The target is acyl carrier protein (ACP) from Micromonospora.

Target sequence: MAEVVTRMAALLARVLEDPALAQEVTADTNLLLDLGIDSLHMITFLLAVEEEFDVEIDFESLDSIHLESVKAFCHFALDGDGR

Starting nanobody, numbered sequentially along the chain: AVQLQASGGGFVQPGGSLRLSCAASGFTFSESDMGWFRQAPGKEREFVSSIMALINITNYADSVKGRFTISRDNSKNTVYLQMNSLRAEDTATYYCAKLEGGSTSPGYAYWGQGTQVTVSS

The two are predicted to dock like this:
Amino acid sequence: MAEVVTRMAALLARVLEDPALAQEVTADTNLLLDLGIDSLHMITFLLAVEEEFDVEIDFESLDSIHLESVKAFCHFALDGDGR
Amino acid sequence: AVQLQASGGGFVQPGGSLRLSCAASGFTFSESDMGWFRQAPGKEREFVSSIMALINITNYADSVKGRFTISRDNSKNTVYLQMNSLRAEDTATYYCAKLEGGSTSPGYAYWGQGTQVTVSS
């Protein structure tokens, strides 16, 4: 979990063009309320996650409850089917 | 220029419902994140709800979650706020906003004229 959160923080820092996020983002960070990510940056981030972790994210199943923390997002995006 | 025209406010009893509408022009509505904020007299303007343009995500302040529903109709350049189970503390002027960067902060938004919602028995 800690390594995954560190990698997520790095992706968020790159996508949002804010290098400080690499050290500020934690497992409890709310992507919507704490980071204020807009729809273009959200799509860019989701695609970056797919590439970084070699997964397929179901954009149609994504909901605000999955974005209330980085931990919840990691479970949604990475605890997928048994690939 | 960005123009936002909110309407649909009024007087309603507690437990009642209202639907607010916001007509938008002067920007590419279908690519813009939109939101609702409110301000009661003597209080700071606060976030109520937002809706993303490019992905199917909505966001709500905790105080309205489960009672309010935001929606949009890109063919009419209009954003809506369905307000159910209204309470006296929902009394405020409601403002629709074009959001910059998806922020829930008032400092990152373009505002229209507000519409008054009054919830009183």

All structures and binding outcomes here are predictions drawn from a modeled interface, not measurements.

The first mutant carries G102A in the binder's CDR3, where glycine only grazes target G36, I37 and D38. It is predicted to bind better and becomes the incumbent, the design on which further replacements are made. Alanine itself merely brushes target G36, but binder S103 and N59 gain hydrogen bonds to the target backbone at G36 and L32, and binder F47 meets target L33. A shift in seating may explain the gain, although binder L54 loses its backbone hydrogen bond to target S39.

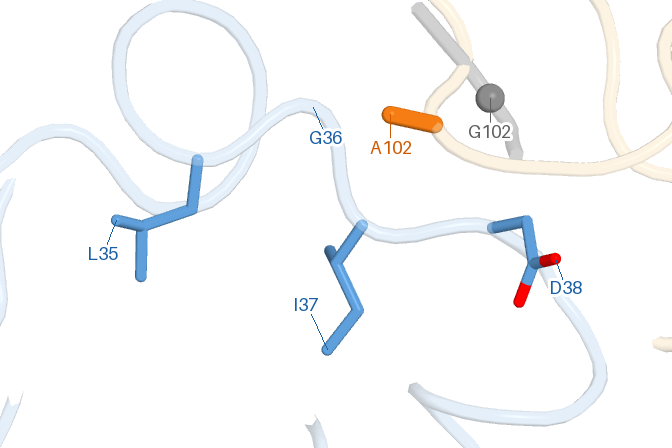
G102A, with the old side chain gray, the new one orange, and target L35, G36, I37 and D38 blue. Throughout, dashed lines are the polar contacts of just the one model drawn; the text counts only contacts that most of the models share.

A53G and I55F come together in CDR2, where A53 lightly touches target S39 and I55 rests on target M42. The pair ranks better and is kept. F55 reaches target S39, M42, I43, L46 and L62, and binder L54 regains its bond to S39. The ring probably fills a largely hydrophobic surface that isoleucine only partly covers, though this mutant cannot apportion the credit.

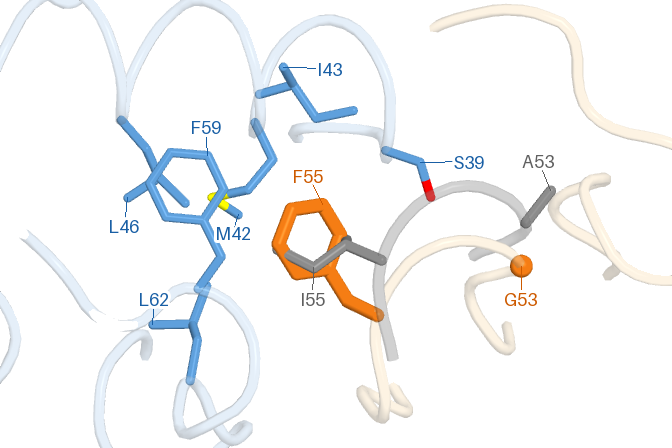
I55F and A53G with target S39, M42, I43, L46, F59 and L62.

I57L alters a residue lying against target L32, L62, D63 and L67, while S103M alters one bonded backbone to backbone with target G36. Together they are predicted to diminish binding, and the incumbent stays. M103 keeps the bond and adds contact with target I37 and D38, but L57 leaves L32 and L67. That lost hydrophobic packing may outweigh the gain.

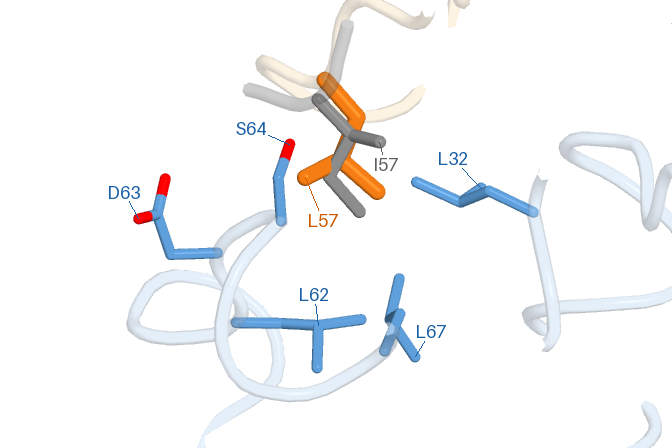
I57L among target L32, L62, D63 and L67.

F55W enlarges the binder ring that sits against target S39, M42, I43, L46 and L62. This mutant ranks far worse. Tryptophan keeps those partners and hydrogen bonds to the backbone of target F59, yet binder L54 loses its bond to S39. The bulkier ring plausibly pushes CDR2 out of position.

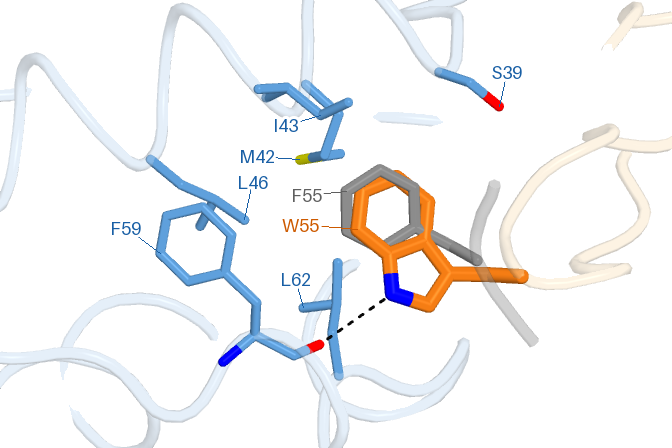
F55W with target S39, M42, I43, L46, F59 and L62.

F55Y changes the same ring and is paired with G101A, at a glycine that skims target D38. The combination is predicted to be very harmful. The model finds no reliable bound arrangement, so contacts cannot be assigned. Burying a hydroxyl among nonpolar groups could be costly, as could restricting the glycine's backbone.

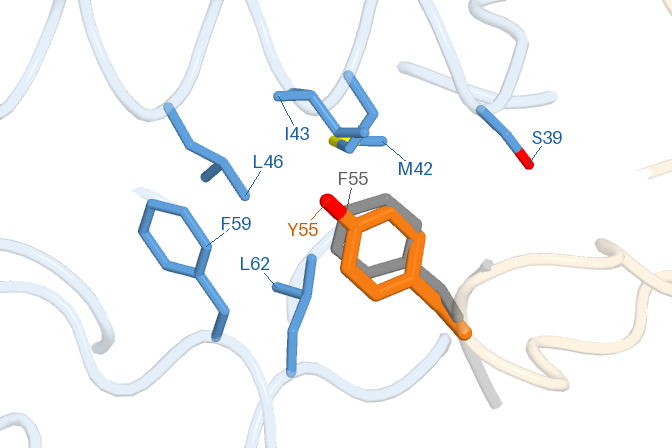
F55Y with target M42, I43, L46, F59 and L62.

The next mutant combines D33Y, M52R and I57M. Binder D33 hydrogen bonds to both the backbone and side chain of target S39, M52 lies on target I37, D38 and S39, and I57 meets target L32, L62, D63 and L67. Predicted binding is far worse, and the complex cannot be placed with confidence. Losing the aspartate's bonds is one plausible cause, inseparable here from the other changes.

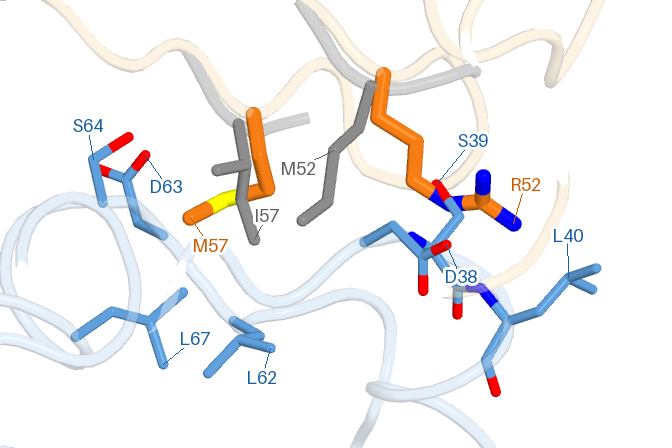
I57M and M52R, laid onto the earlier design's pose, near target D38, S39, L62 and D63.

G101L puts a large side chain where the binder's glycine barely reaches target D38. It ranks worse. Leucine does find target L40, but the added packing apparently fails to repay the loss of a small, flexible loop residue.

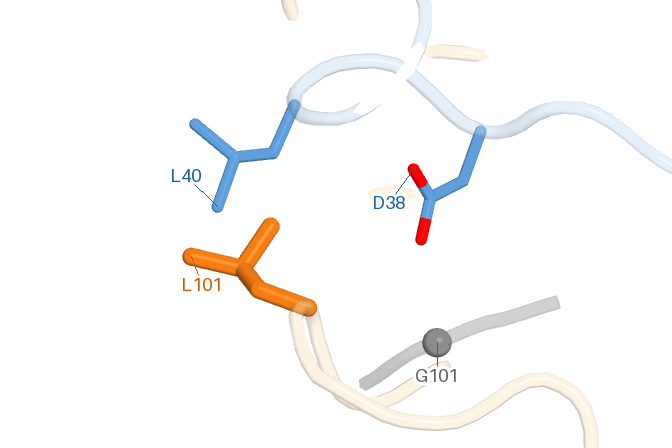
G101L near target D38 and L40, with the old binder laid onto the new pose.

G101T places a smaller, polar residue at the same spot beside target D38. The replacement is predicted to be harmful. Threonine makes only glancing contact with target D38 and H41, and binder N59 stops packing against target L32 and L33. With both leucine and threonine disfavored, the loop may depend on glycine's backbone freedom.

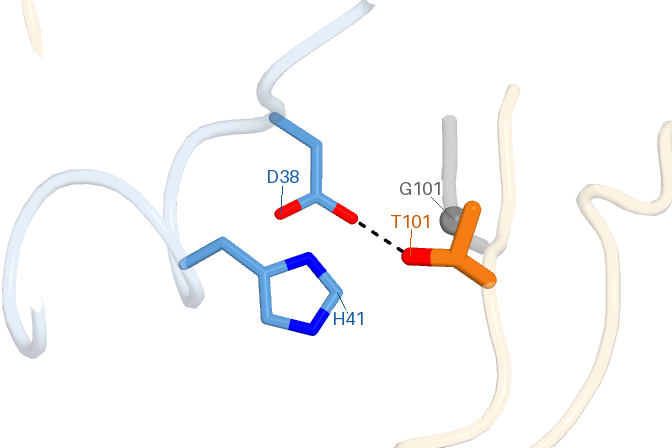
G101T beside target D38 and H41.

S103D and G107D add two acidic residues to CDR3, where S103 holds the backbone bond to target G36 and G107 has no lasting target contact. They are predicted to boost binding, and both enter the incumbent. D103 preserves the bond and leans on target D38 despite their like charges. Binder G101 gains a backbone bond to D38, and T104 settles against G36. A closer fit along this target loop may outweigh the repulsion, though the share due to D107, still without steady contact, is unknown.

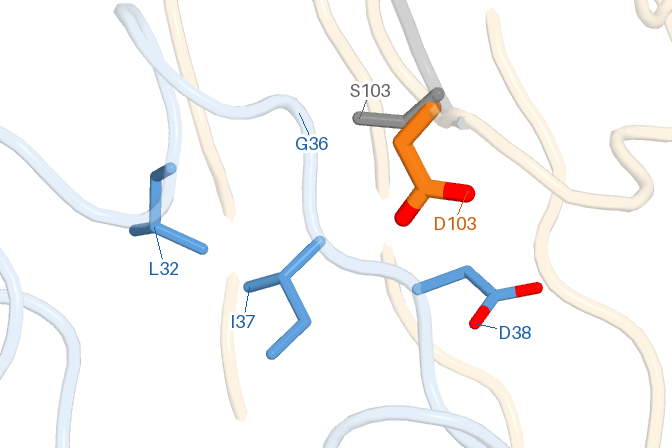
S103D with target L32, G36, I37 and D38.

T28D, N59V and D103I follow. Binder T28 has no steady partner, N59 lies against target L32 and L33, and D103 contacts target G36 and D38. The mutant ranks better, and all three replacements are carried forward. I103 retains the backbone bond while covering target G36, I37 and D38, V59 offers the two leucines a nonpolar surface, and D28 stays out of contact. Relief of charge repulsion and better hydrophobic matching are both plausible contributors.

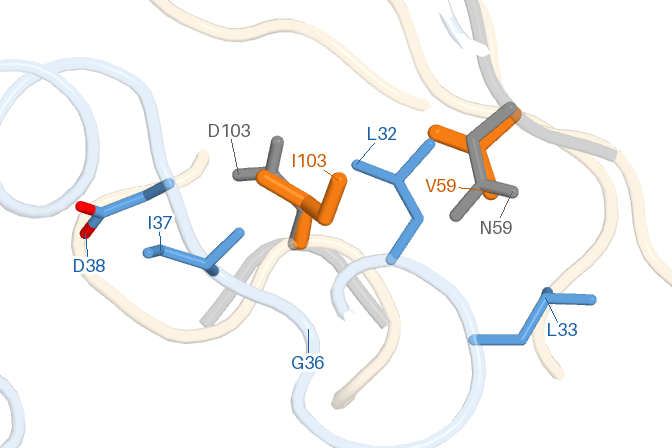
D103I and N59V with target L32, L33, G36, I37 and D38.

D33L replaces the CDR1 aspartate that hydrogen bonds to target S39 while sitting near the like-charged target D38. This mutant is predicted to bind far worse, and no dependable pose emerges. Leucine is similar in size but has no side-chain hydrogen bond acceptor, which suggests that the bonds to S39 matter much more than the nearby repulsion.

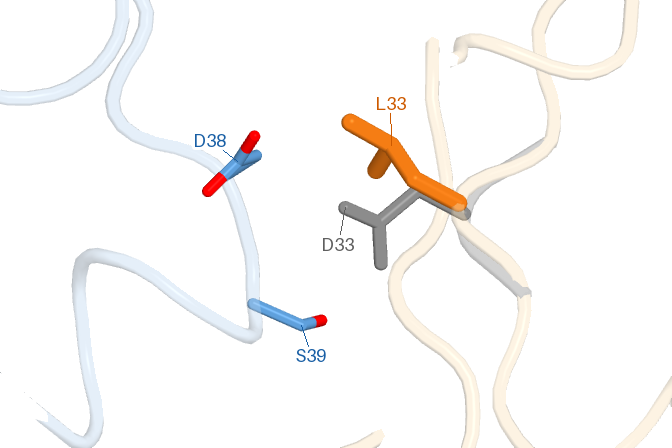
D33L, laid onto the earlier design's pose, beside target D38 and S39.

M52F and G53Q enlarge neighboring binder residues: M52 touches target D38, and the G53 backbone bonds to target S39. The pair is predicted to diminish binding. F52 reaches target L32, D38 and S39, but binder positions 53 and 54 both lose their backbone bonds to S39, and F55 draws away from it. The extra bulk probably disturbs the close fit around this serine.

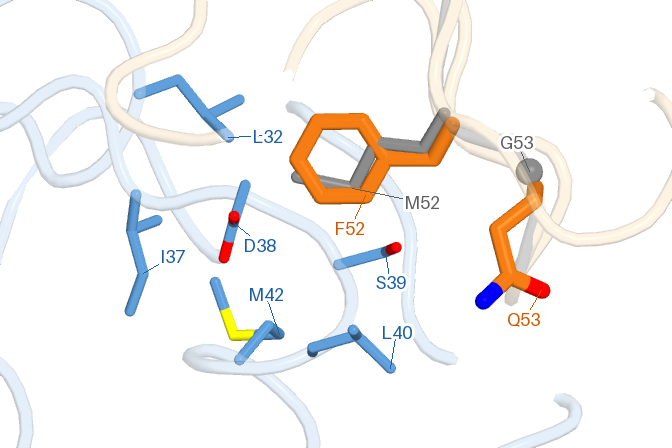
M52F and G53Q with target L32, D38, S39 and L40.

I57V, I103P and T104V are made together. In the incumbent, I57 contacts target L32, L62 and D63, I103 bonds to target G36 and covers G36 through D38, and T104 rests on target L33. The result ranks far worse. V57 keeps its partners and adds target L67, whereas P103 retains only packing on G36 and V104 has no stable contact. Proline lacks a backbone amide hydrogen, which likely explains the missing bond and perhaps much of the decline.

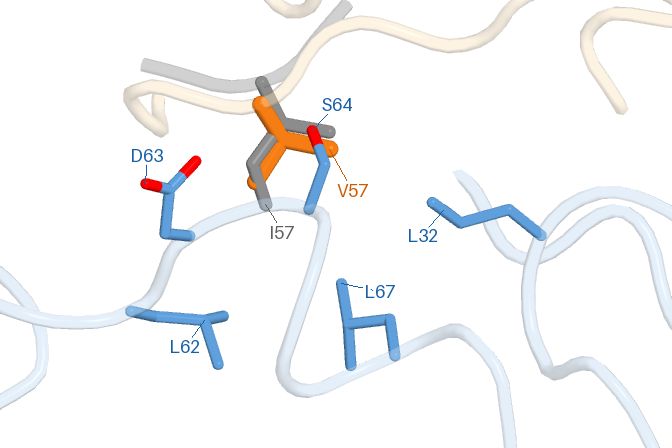
I57V among target L32, L62, D63 and L67.

I57T and T104S revisit the binder's contacts with target L32, L62 and D63 and with target L33, respectively. They are predicted to be strongly harmful. T57 touches only target D63 and S64, S104 makes just faint contacts, and binder I103 trades target I37 for L32. Smaller, more polar side chains appear to cover the target's leucines poorly.

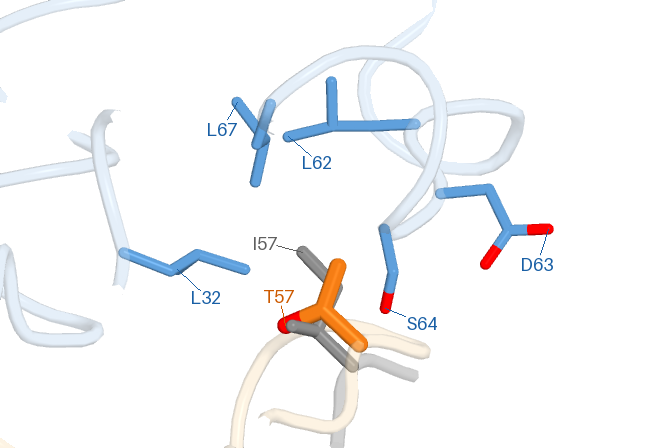
I57T among target L32, L62, D63 and S64.

N56Y changes a CDR2 residue at the fringe of target L62 and D63. The mutant ranks worse. Tyrosine only brushes D63, and the contacts offer no clear explanation.

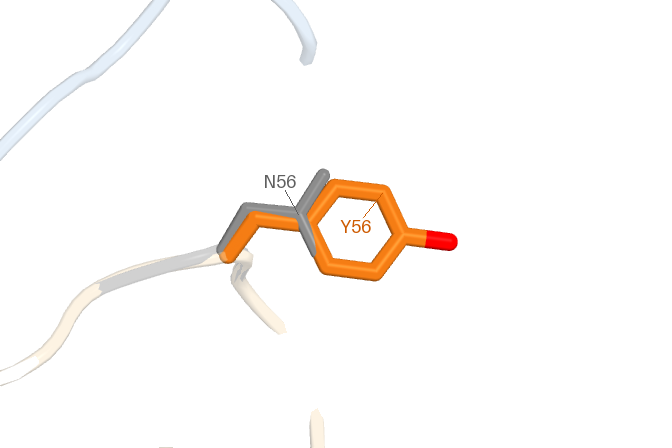
N56Y, with no target residue close enough to be drawn.

I103S restores the starting residue where isoleucine spans target G36, I37 and D38. The reversion is predicted to bind worse. Serine keeps the backbone bond to G36 but gives up the packing, so this single replacement suggests that the larger side chain contributes in its own right.

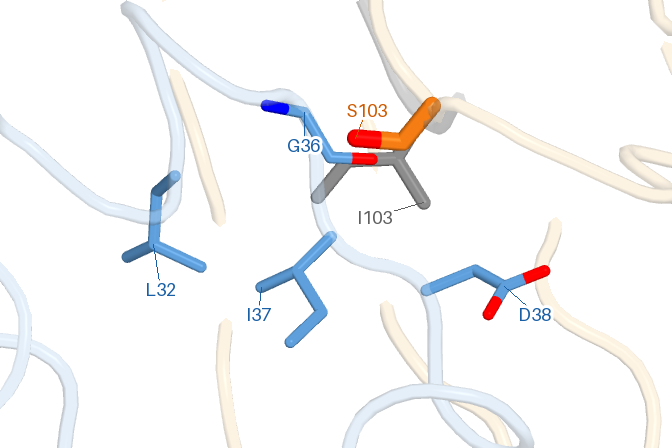
I103S with target L32, G36, I37 and D38.

Another mutant joins L54H, V59I and E100Y. Binder L54 lies against target S39, L40 and I43, V59 meets target L32 and L33, and E100 grazes target D38. The set is predicted to be harmful. H54 keeps its backbone bond to S39 but packs only against I43, while I59 and Y100 have unchanged partners and binder T104 loses target L33. Poorer coverage of the target helix by histidine is a reasonable, though unisolated, cause.

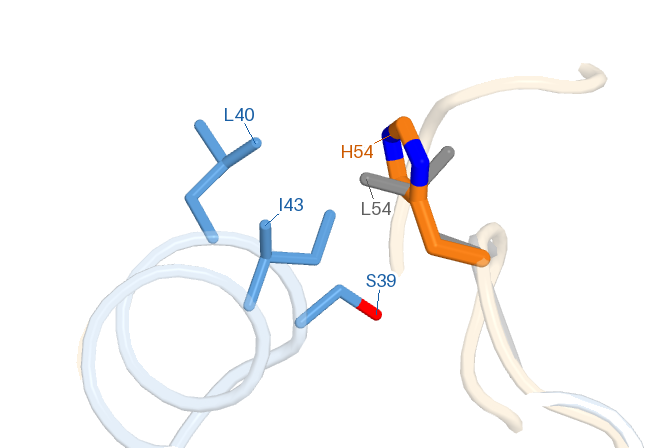
L54H beside target S39, L40 and I43.

G53A and I103S together revert the glycine bonded to target S39 and the isoleucine covering target G36 through D38. This mutant ranks far worse. Both backbone bonds survive, but S103 again lacks the packing, and binder A102 loosens from G36. The drop exceeds that for I103S alone, suggesting that even a methyl group at position 53 is unwelcome, although the contacts do not show why.

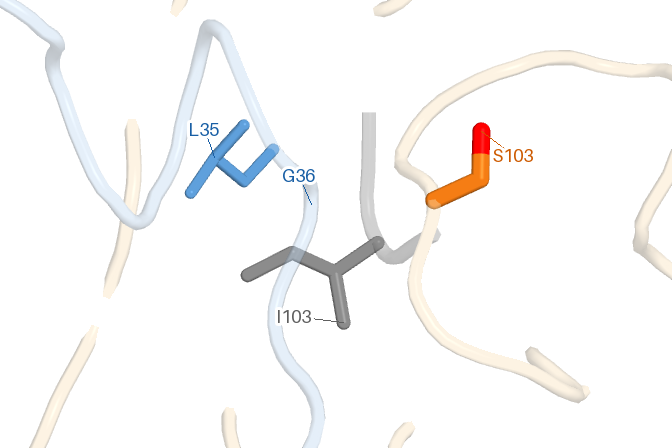
I103S near target L35 and G36, with the old binder laid onto the new pose.

Y108N replaces a CDR3 tyrosine that has no persistent contact with the target. It is predicted to be helpful and joins the incumbent. Asparagine makes no steady contact either, so the contacts leave the gain unexplained.

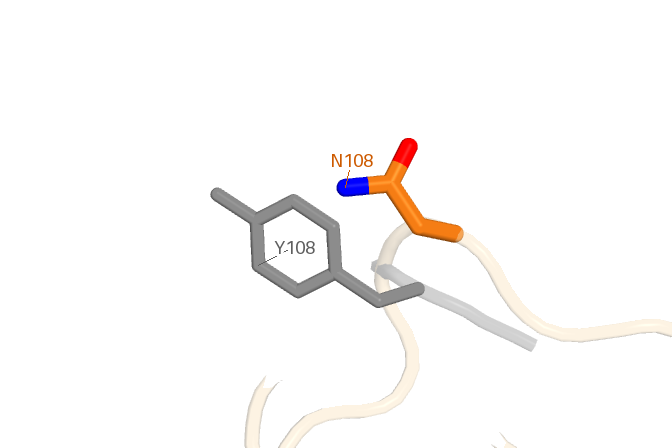
Y108N, with no target residue near enough to be drawn.

This incumbent is the best design overall. It carries T28D, A53G, I55F, N59V, G102A, S103I, G107D and Y108N, ranks far better than the starting nanobody, and has a confidently modeled interface.

Final sequence: AVQLQASGGGFVQPGGSLRLSCAASGFDFSESDMGWFRQAPGKEREFVSSIMGLFNITVYADSVKGRFTISRDNSKNTVYLQMNSLRAEDTATYYCAKLEGAITSPDNAYWGQGTQVTVSS

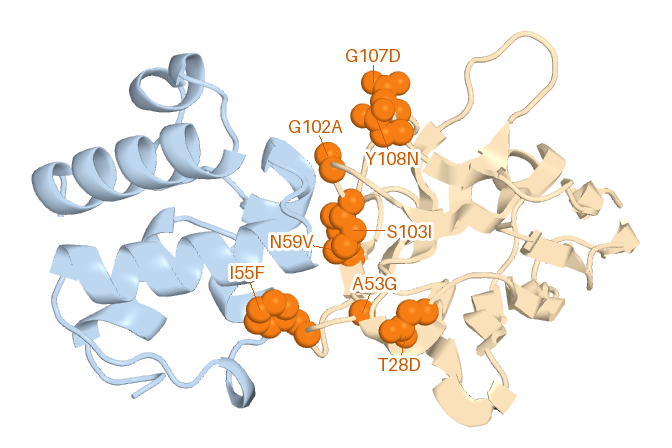
The whole final complex, with the target pale blue, the binder pale orange and side chains that differ from the start as orange spheres.

The predictions favor a binder that surrounds target S39 with hydrogen bonds and covers the neighboring surface with nonpolar side chains. The bonds come from binder D33 and the backbones of G53 and L54, with M52 alongside on target D38. Binder L54 also covers target L40 and I43, while F55 fits against target M42, I43, L46, F59 and L62. Branched hydrophobic residues at binder positions 57 and 59, supported by T104, suit target L32, L33 and L62. In CDR3, position 103 does best with a backbone able to bond to target G36 and a side chain, such as isoleucine, that lies along G36, I37 and D38.

Among single binder replacements, the predictions disfavor leucine at 33, tryptophan at 55, tyrosine at 56, leucine or threonine in place of G101, and serine at 103. Combined mutants argue less directly against bulk at 52 and 53, histidine at 54, tyrosine at 55, a polar residue at 57 and proline at 103. Added contact alone is a poor guide, since several mutants touch new target residues and are still predicted to bind worse.